Client: The target is Enterocin A immunity protein from Streptococcus: MSALKWFSGGKNRKKEAVRILDLLIASHAQGYNQSQHFIKVLHQYQDELQSNGTSVPLIISRINVELASVLKEGKITVTPQESDYLKQLRAVSNIRYGY
The starting nanobody, numbered sequentially along its chain, is: EVQLLESGGGLVQAGDSLRLSCAASGRTSLLRAMGWFRQAPGKEREFVAAIRLGDGSTYYADSVKGRFTISRDNAKNTVYLQMNSLKPEDTAIYYCAAAEPRDLGLFTDPSLIAYWGQGTQVTVSS

Folding the sequences together gives this model.
Amino acid sequence: MSALKWFSGGKNRKKEAVRILDLLIASHAQGYNQSQHFIKVLHQYQDELQSNGTSVPLIISRINVELASVLKEGKITVTPQESDYLKQLRAVSNIRYGY
Amino acid sequence: EVQLLESGGGLVQAGDSLRLSCAASGRTSLLRAMGWFRQAPGKEREFVAAIRLGDGSTYYADSVKGRFTISRDNAKNTVYLQMNSLKPEDTAIYYCAAAEPRDLGLFTDPSLIAYWGQGTQVTVSS
Repeated sequence: MSALKWFSGGKNRKKEAVRILDLLIASHAQGYNQSQHFIKVLHQYQDELQSNGTSVPLIISRINVELASVLKEGKITVTPQESDYLKQLRAVSNIRYGY
Repeated sequence: EVQLLESGGGLVQAGDSLRLSCAASGRTSLLRAMGWFRQAPGKEREFVAAIRLGDGSTYYADSVKGRFTISRDNAKNTVYLQMNSLKPEDTAIYYCAAAEPRDLGLFTDPSLIAYWGQGTQVTVSS
């Protein structure tokens, strides 16, 4: 019952990005070669998204660029599921504007 | 790594109270939520209560609302479960749980929990 609430929304770009980041964190925290740096970065992005400052689409777009650098420079290994979550997060940043 | 150590379990009579404690140690700075699950004989591990460490907001399973209270001592990295008006159906092994995701909704799914304690037995006789 309560799980259905988690999949009903597309109303709020911020909520979707925060939800995806939570799933990434949950999956990575259980992983064999978890990176505390990666988890810390993901938490920092959630904090930024929850603030009432900058435009959410611009924040998400920057987050996606920064995550690519974090993974490469930290040599962080992600699972196929985590790769899919990252793909979903990129899709949020590609949301059509002006409709 | 994070280690979780439960205490406070025991044998009590129906209607009694118990307080469980869970102390977290190790790399605790990234934890965002802590809480409790329980497992009765022959049943699946089920969610009991959770607390968000940042703002103290709480979430309870319907079966324990009004009887159980979760709280946290930030200075000690410890959470407590005050269990009042205990019933025989509360008999279970109680497990402390900790997670890095901030959403308490995810805390209700045991497959998304990052860290578990070893459990403490609570037995409520009628």

Consultant: Every structure here, and every gain, loss or lack of change, is a computational estimate rather than a measurement.

Client: What happens in the first trial, with R102I and L106E in the binder's CDR3?

Consultant: The modelled interaction gets much weaker, with no reliable placement on the target. R102 originally makes a salt bridge to target D47 and a backbone hydrogen bond to D22, while L106 rests against target D22 and L23. Isoleucine cannot form that bridge, and glutamate may be repelled by D22.

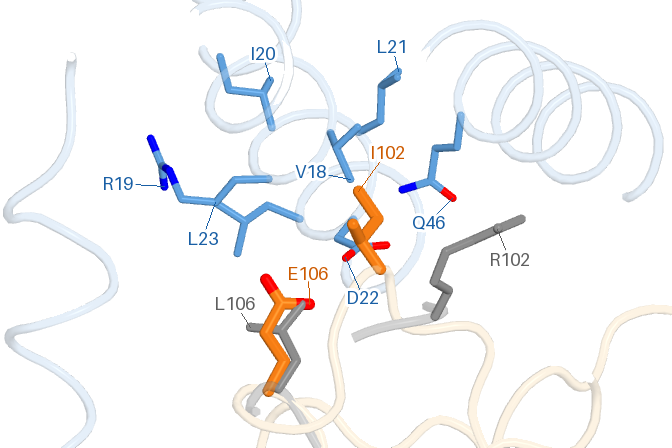
R102I and L106E overlaid on the earlier pose near target R19, D22 and L23, with old side chains gray, new ones orange and target residues blue. In every panel, a dashed line is a polar contact in that particular model; the text goes by what most predictions agree on, which may be fewer bonds.

Client: What about R27G and L30E in CDR1?

Consultant: They come out far behind in the prediction, and the binding position becomes uncertain. Binder R27 touches target Q36, and L30 lies against Q36, I39 and K40. Removing one side chain and charging the other probably costs nonpolar contact with this helix.

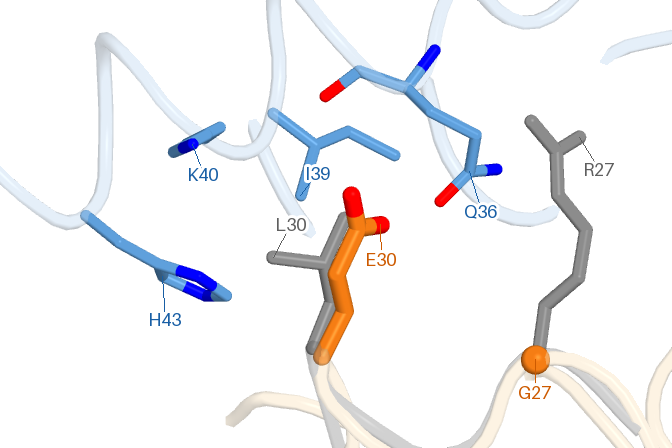
R27G and L30E overlaid on the earlier pose beside target Q36, I39 and K40.

Client: And L30D with P101E?

Consultant: Again the modelled interaction is much weaker, without a dependable pose. Binder P101 sits against target D22, I25 and A26. Both edits put acids against partly nonpolar surfaces, which plausibly costs hydration without offering a good partner in return.

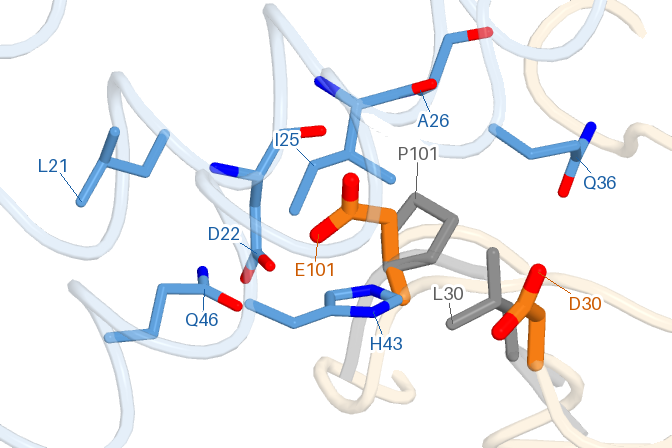
L30D and P101E overlaid on the earlier pose near target D22, I25, A26 and Q36.

Client: How does L30N with D103Y fare?

Consultant: It falls far behind in the prediction and finds no convincing placement. Binder D103 hydrogen-bonds to target D22 through backbone, despite their like charges. Tyrosine removes that repulsion, but its bulk, or the loss of leucine at binder position 30, may outweigh any relief.

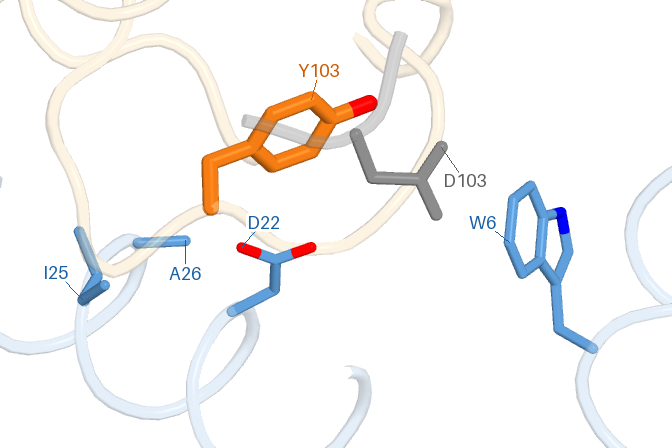
D103Y overlaid on the earlier pose near target D22, I25 and A26.

Client: Suppose the edits are L30F and E100D?

Consultant: The modelled interaction weakens sharply, leaving the pose unresolved. Binder E100 touches target A29 and I39 and has a backbone hydrogen bond to H43. Both edits keep the general chemistry, so shape may matter: aspartate reaches less far, and phenylalanine is broader than leucine.

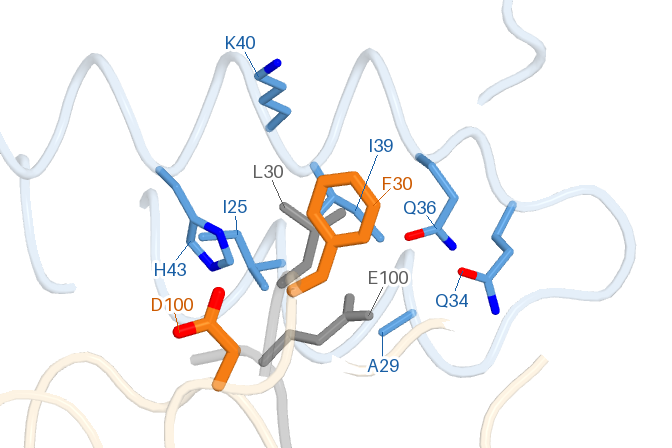
L30F and E100D overlaid on the earlier pose near target A29, I39 and H43.

Client: What do G105Q and L106H do?

Consultant: They put the design far behind in the prediction, with no trustworthy pose. Binder G105 has no consistent target contact, but glycine may allow a bend the loop needs. Histidine also offers target L23 a more polar neighbor than leucine does.

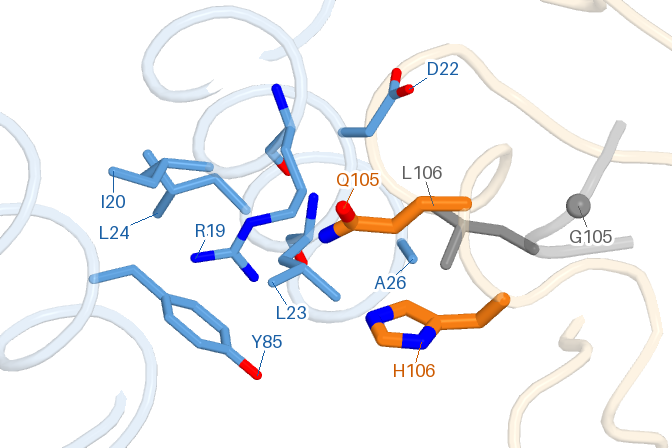
G105Q and L106H overlaid on the earlier pose near target R19, D22 and L23.

Client: And P101R with L106V?

Consultant: The result is a much weaker modelled interaction and an uncertain placement. Arginine could in principle pair with target D22, but may be too long for the space beside I25 and A26. Valine may fall short of target L23.

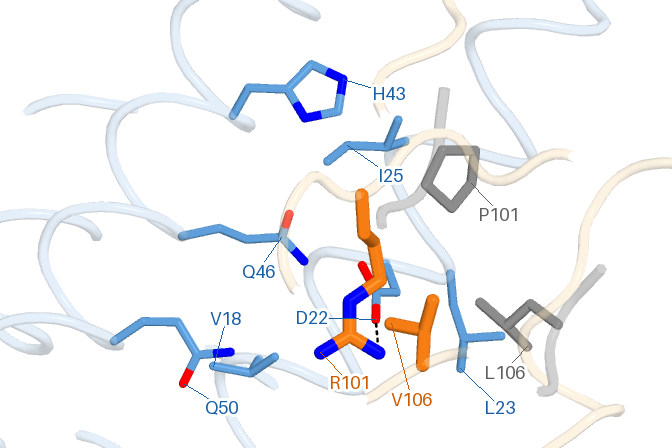
P101R and L106V with target D22, L23 and I25.

Client: How about P101F and I113E?

Consultant: This pair trails far behind in the prediction, with no settled pose. Binder I113 has a backbone hydrogen bond to target Q30, which glutamate could also support, so that contact doesn't explain the loss. The added charge or the large ring at binder position 101 might.

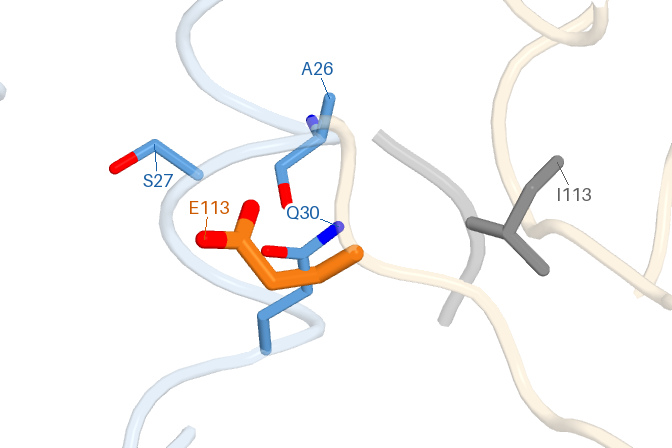
I113E overlaid on the earlier pose near target A26 and Q30.

Client: What comes of R27S and D103N?

Consultant: The modelled interaction gets far weaker, and the binder cannot be placed reliably. Serine probably loses arginine's reach to target Q36. Asparagine removes the like charge beside target D22 with little change in size, yet the pair gains nothing from it.

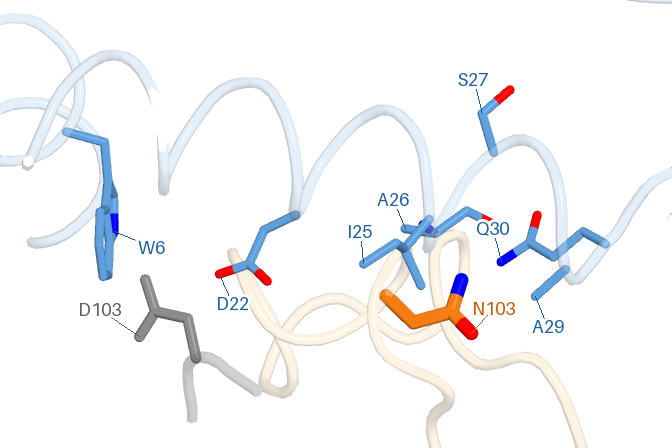
D103N overlaid on the earlier pose near target D22, I25 and A26.

Client: What about P101H, R102N and S111H together?

Consultant: They come out ahead in the prediction, and all carry forward into the best design so far. Binder H101 keeps proline's contacts with target D22, I25 and A26. N102 gives up the bridge to target D47 but retains the backbone bond to D22, and H111 retains the one to Q30. Elsewhere, binder D103 gains a salt bridge with target R19, and binder L30 reaches target H43. The gain may come from this resettling, though no single edit can be credited.

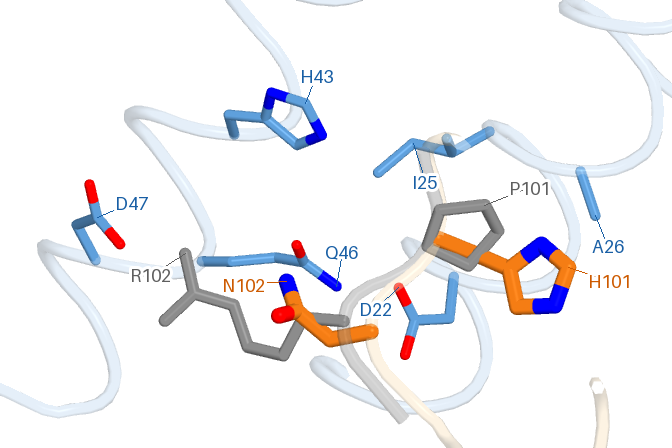
P101H and R102N with target D22, I25, A26 and D47.

Client: On that design, what do L30K and Y115K do?

Consultant: They make the modelled interaction much weaker, with no credible placement. Binder L30 now touches target Q36, I39, K40 and H43, and binder Y115 hydrogen-bonds to target Q34. Lysine at position 30 may be repelled by K40, while the other edit may cost the Q34 bond.

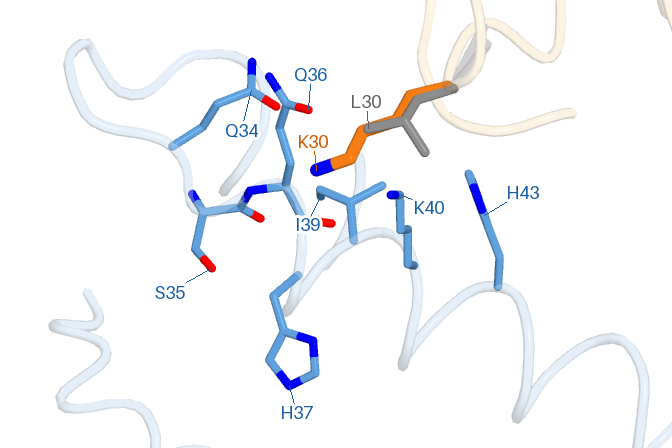
L30K overlaid on the earlier pose near target Q36, I39, K40 and H43.

Client: And R27L, E100D and L106F?

Consultant: The prediction puts them far behind, and the pose is unclear. Binder L106 now lies against target R19, D22 and L23, where a rigid ring may fit poorly. The shorter acid and the loss of arginine beside target Q36 could also contribute.

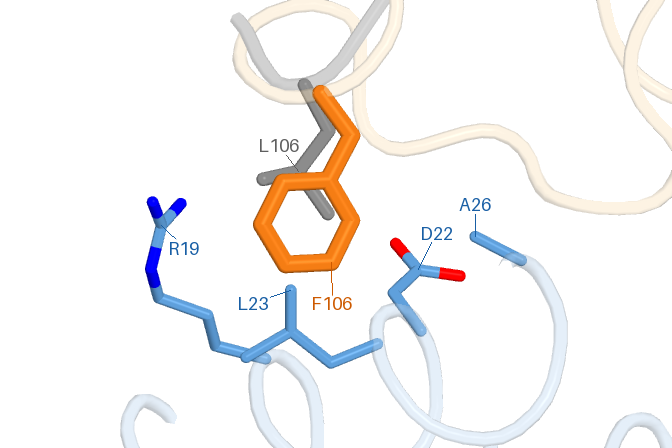
L106F overlaid on the earlier pose near target R19, D22 and L23.

Client: How does R32Q with H111L turn out?

Consultant: The modelled interaction is far weaker and yields no dependable pose. Binder R32, in CDR1, lies against target H43 and hydrogen-bonds to it, which the shorter glutamine may not manage. Binder H111 bonds to target Q30 through backbone, so leucine's role is harder to judge.

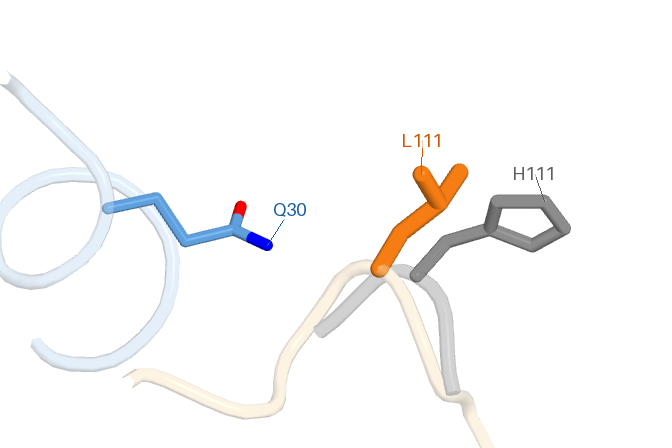
H111L overlaid on the earlier pose beside target Q30.

Client: What about I113M and A114P?

Consultant: They land far behind in the prediction, with the placement in doubt. Binder A114 touches target A29, next to the backbone bond between binder I113 and target Q30. Proline restricts the backbone and lacks an amide hydrogen, so it may distort this stretch.

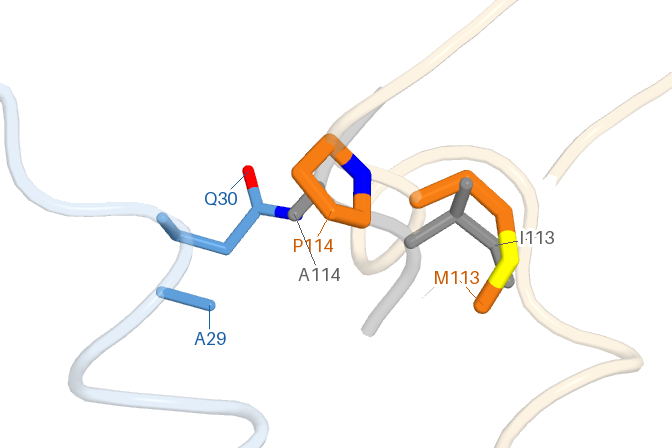
I113M and A114P with target A29 and Q30.

Client: And E100Y with H101I?

Consultant: The modelled interaction gets stronger, and both edits join the best design so far. Binder Y100 keeps glutamate's contacts with target A29, I39 and H43, extends to I25 and Q34, and hydrogen-bonds to Q34 and Q36. A ring with a polar tip seems suited to this nonpolar patch edged by glutamines. Binder I101 touches target D22 and A26 but leaves I25. Binder R32 trades its hydrogen bond to target H43 for a salt bridge with D47, while the L30 contact with target H43 and the H111 bond to target Q30 disappear.

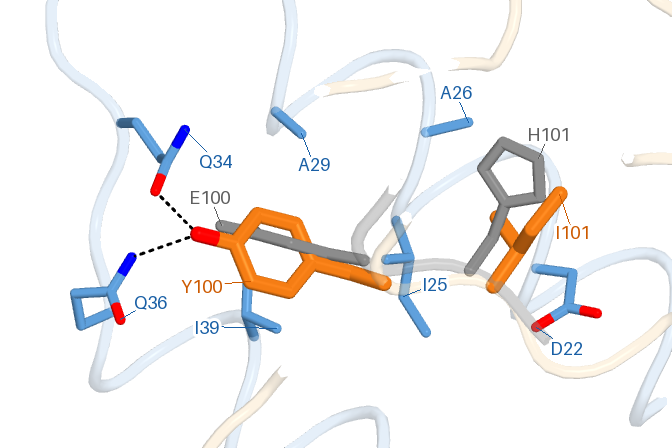
E100Y and H101I with target I25, A26, A29, Q34, Q36 and I39.

Client: From there, what happens with R32L, Y100V and N102P?

Consultant: The design drops far behind in the prediction and has no reliable pose. Leucine cannot bridge to target D47, and valine lacks tyrosine's reach and hydroxyl. Proline may disrupt binder N102's backbone bond to target D22, and cannot replace its hydrogen bond to Q46.

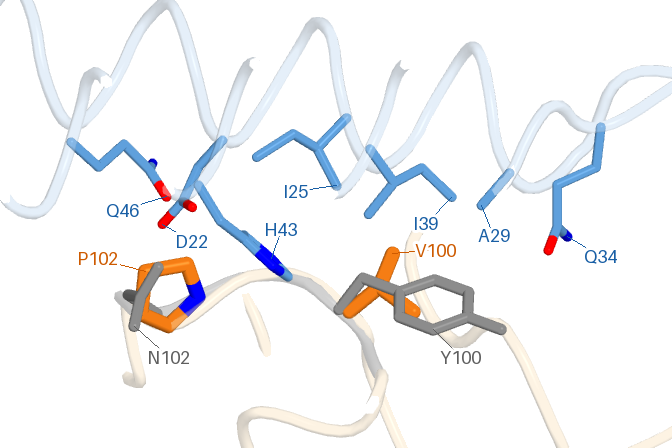
Y100V and N102P overlaid on the earlier pose near target D22, Q34, I39 and Q46.

Client: What about Y100F and L112Y?

Consultant: The modelled interaction gets weaker. Binder F100 holds on to target A29, I39 and H43, but loses the hydrogen bonds to Q34 and Q36 and the contact with I25. Binder Y112 adds target L23 to leucine's A26 contact. Binder I101 gains target I25 and H111 regains Q30, while L106 leaves D22. The missing hydroxyl is a plausible cause, though the trial doesn't isolate it.

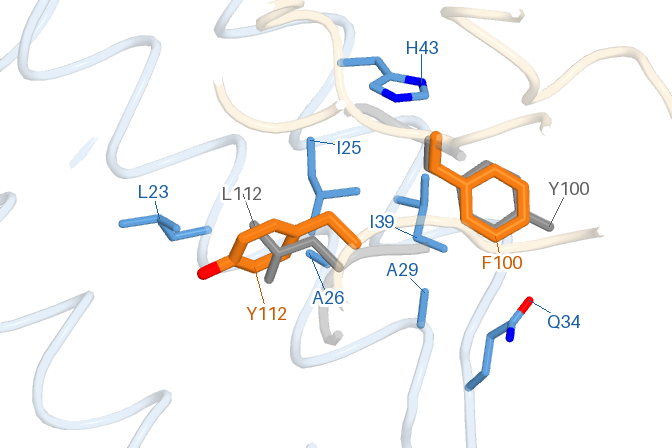
Y100F and L112Y with target L23, A26, A29, Q34 and I39.

Client: And L30F with N102Y?

Consultant: That pair comes out behind in the prediction. Binder F30 touches only target Q36, losing I39 and K40. Y102 keeps the backbone bond to target D22 and swaps the Q46 bond for contact with V18 and Q50. Binder H111 regains target Q30, but Y100 loses its bonds to Q34 and Q36, and I101 leaves A26. The new rings may shift the binder out of its fit.

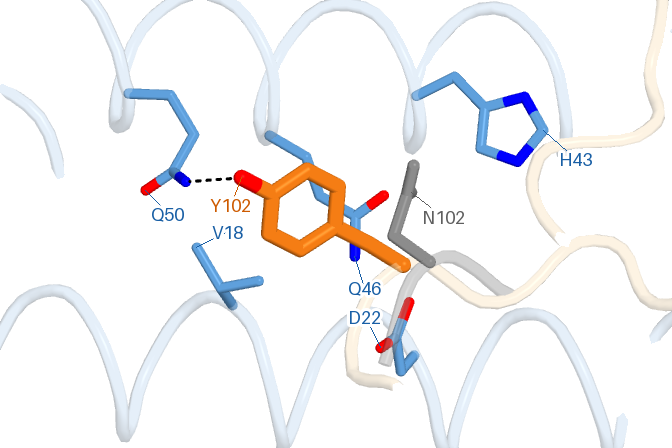
N102Y with target V18, D22, Q46 and Q50.

Client: What do S57N and N102R give?

Consultant: A stronger modelled interaction, so both are kept. Binder position 57, in CDR2, has no consistent target contact before or after. R102 keeps the backbone bond to target D22 and exchanges the Q46 bond for contact with Q50, without recovering its original bridge to D47. Positive charge may suit these acidic surroundings, but the contacts don't clearly explain the gain.

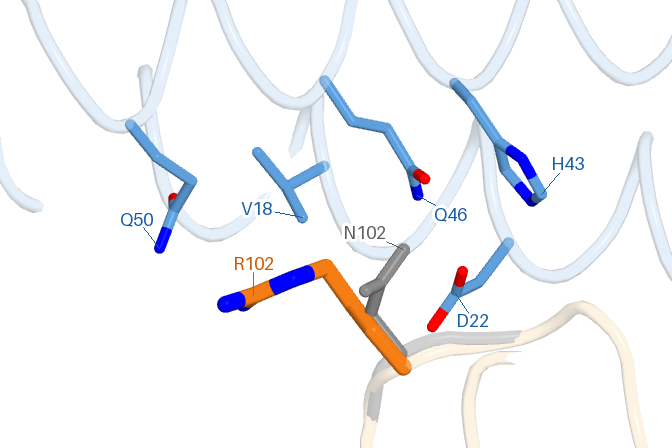
N102R with target D22, Q46 and Q50.

Client: Which design is best overall?

Consultant: This last one, which comes out far ahead of the start in the prediction and has a confidently modelled interface. It carries S57N, E100Y, P101I and S111H, with arginine restored at 102.
Its sequence is: EVQLLESGGGLVQAGDSLRLSCAASGRTSLLRAMGWFRQAPGKEREFVAAIRLGDGNTYYADSVKGRFTISRDNAKNTVYLQMNSLKPEDTAIYYCAAAYIRDLGLFTDPHLIAYWGQGTQVTVSS

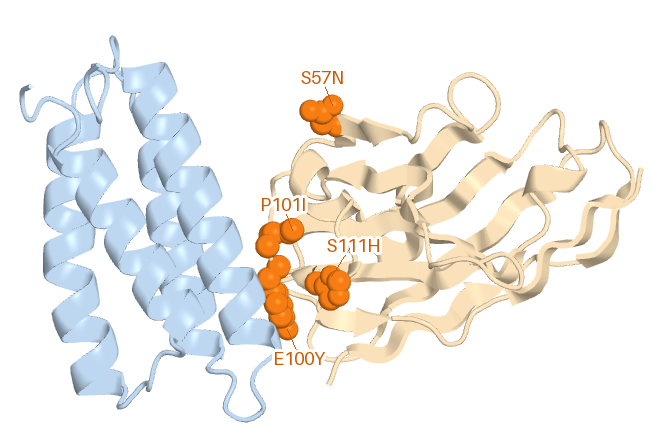
The final complex, with the target pale blue, the binder pale orange and side chains that differ from the start as orange spheres.

Client: So what does this target want from a binder?

Consultant: The predictions favor CDR3 lying across a mostly helical surface, supported by CDR1. They favor tyrosine at binder position 100, covering target A29 and I39 and bonding to Q34 and Q36. Aliphatic side chains suit the nearby surfaces: binder L30 against target I39 and K40, I101 and L112 against A26, and L106 against R19, D22 and L23.

The favored charges are binder R32 paired with target D47, and binder D103 paired with target R19 despite the nearby D22. Binder position 102 accepts asparagine or arginine, with arginine in the leading design. Backbone bonds tie binder 100 to target H43, 102 and 103 to D22, and 113 to Q30.

The predictions disfavor replacing binder L30 or L106, shortening the side chains at 32 or 100, and putting proline at 102 or 114. Every trial combines edits, so these preferences are inferences from combinations.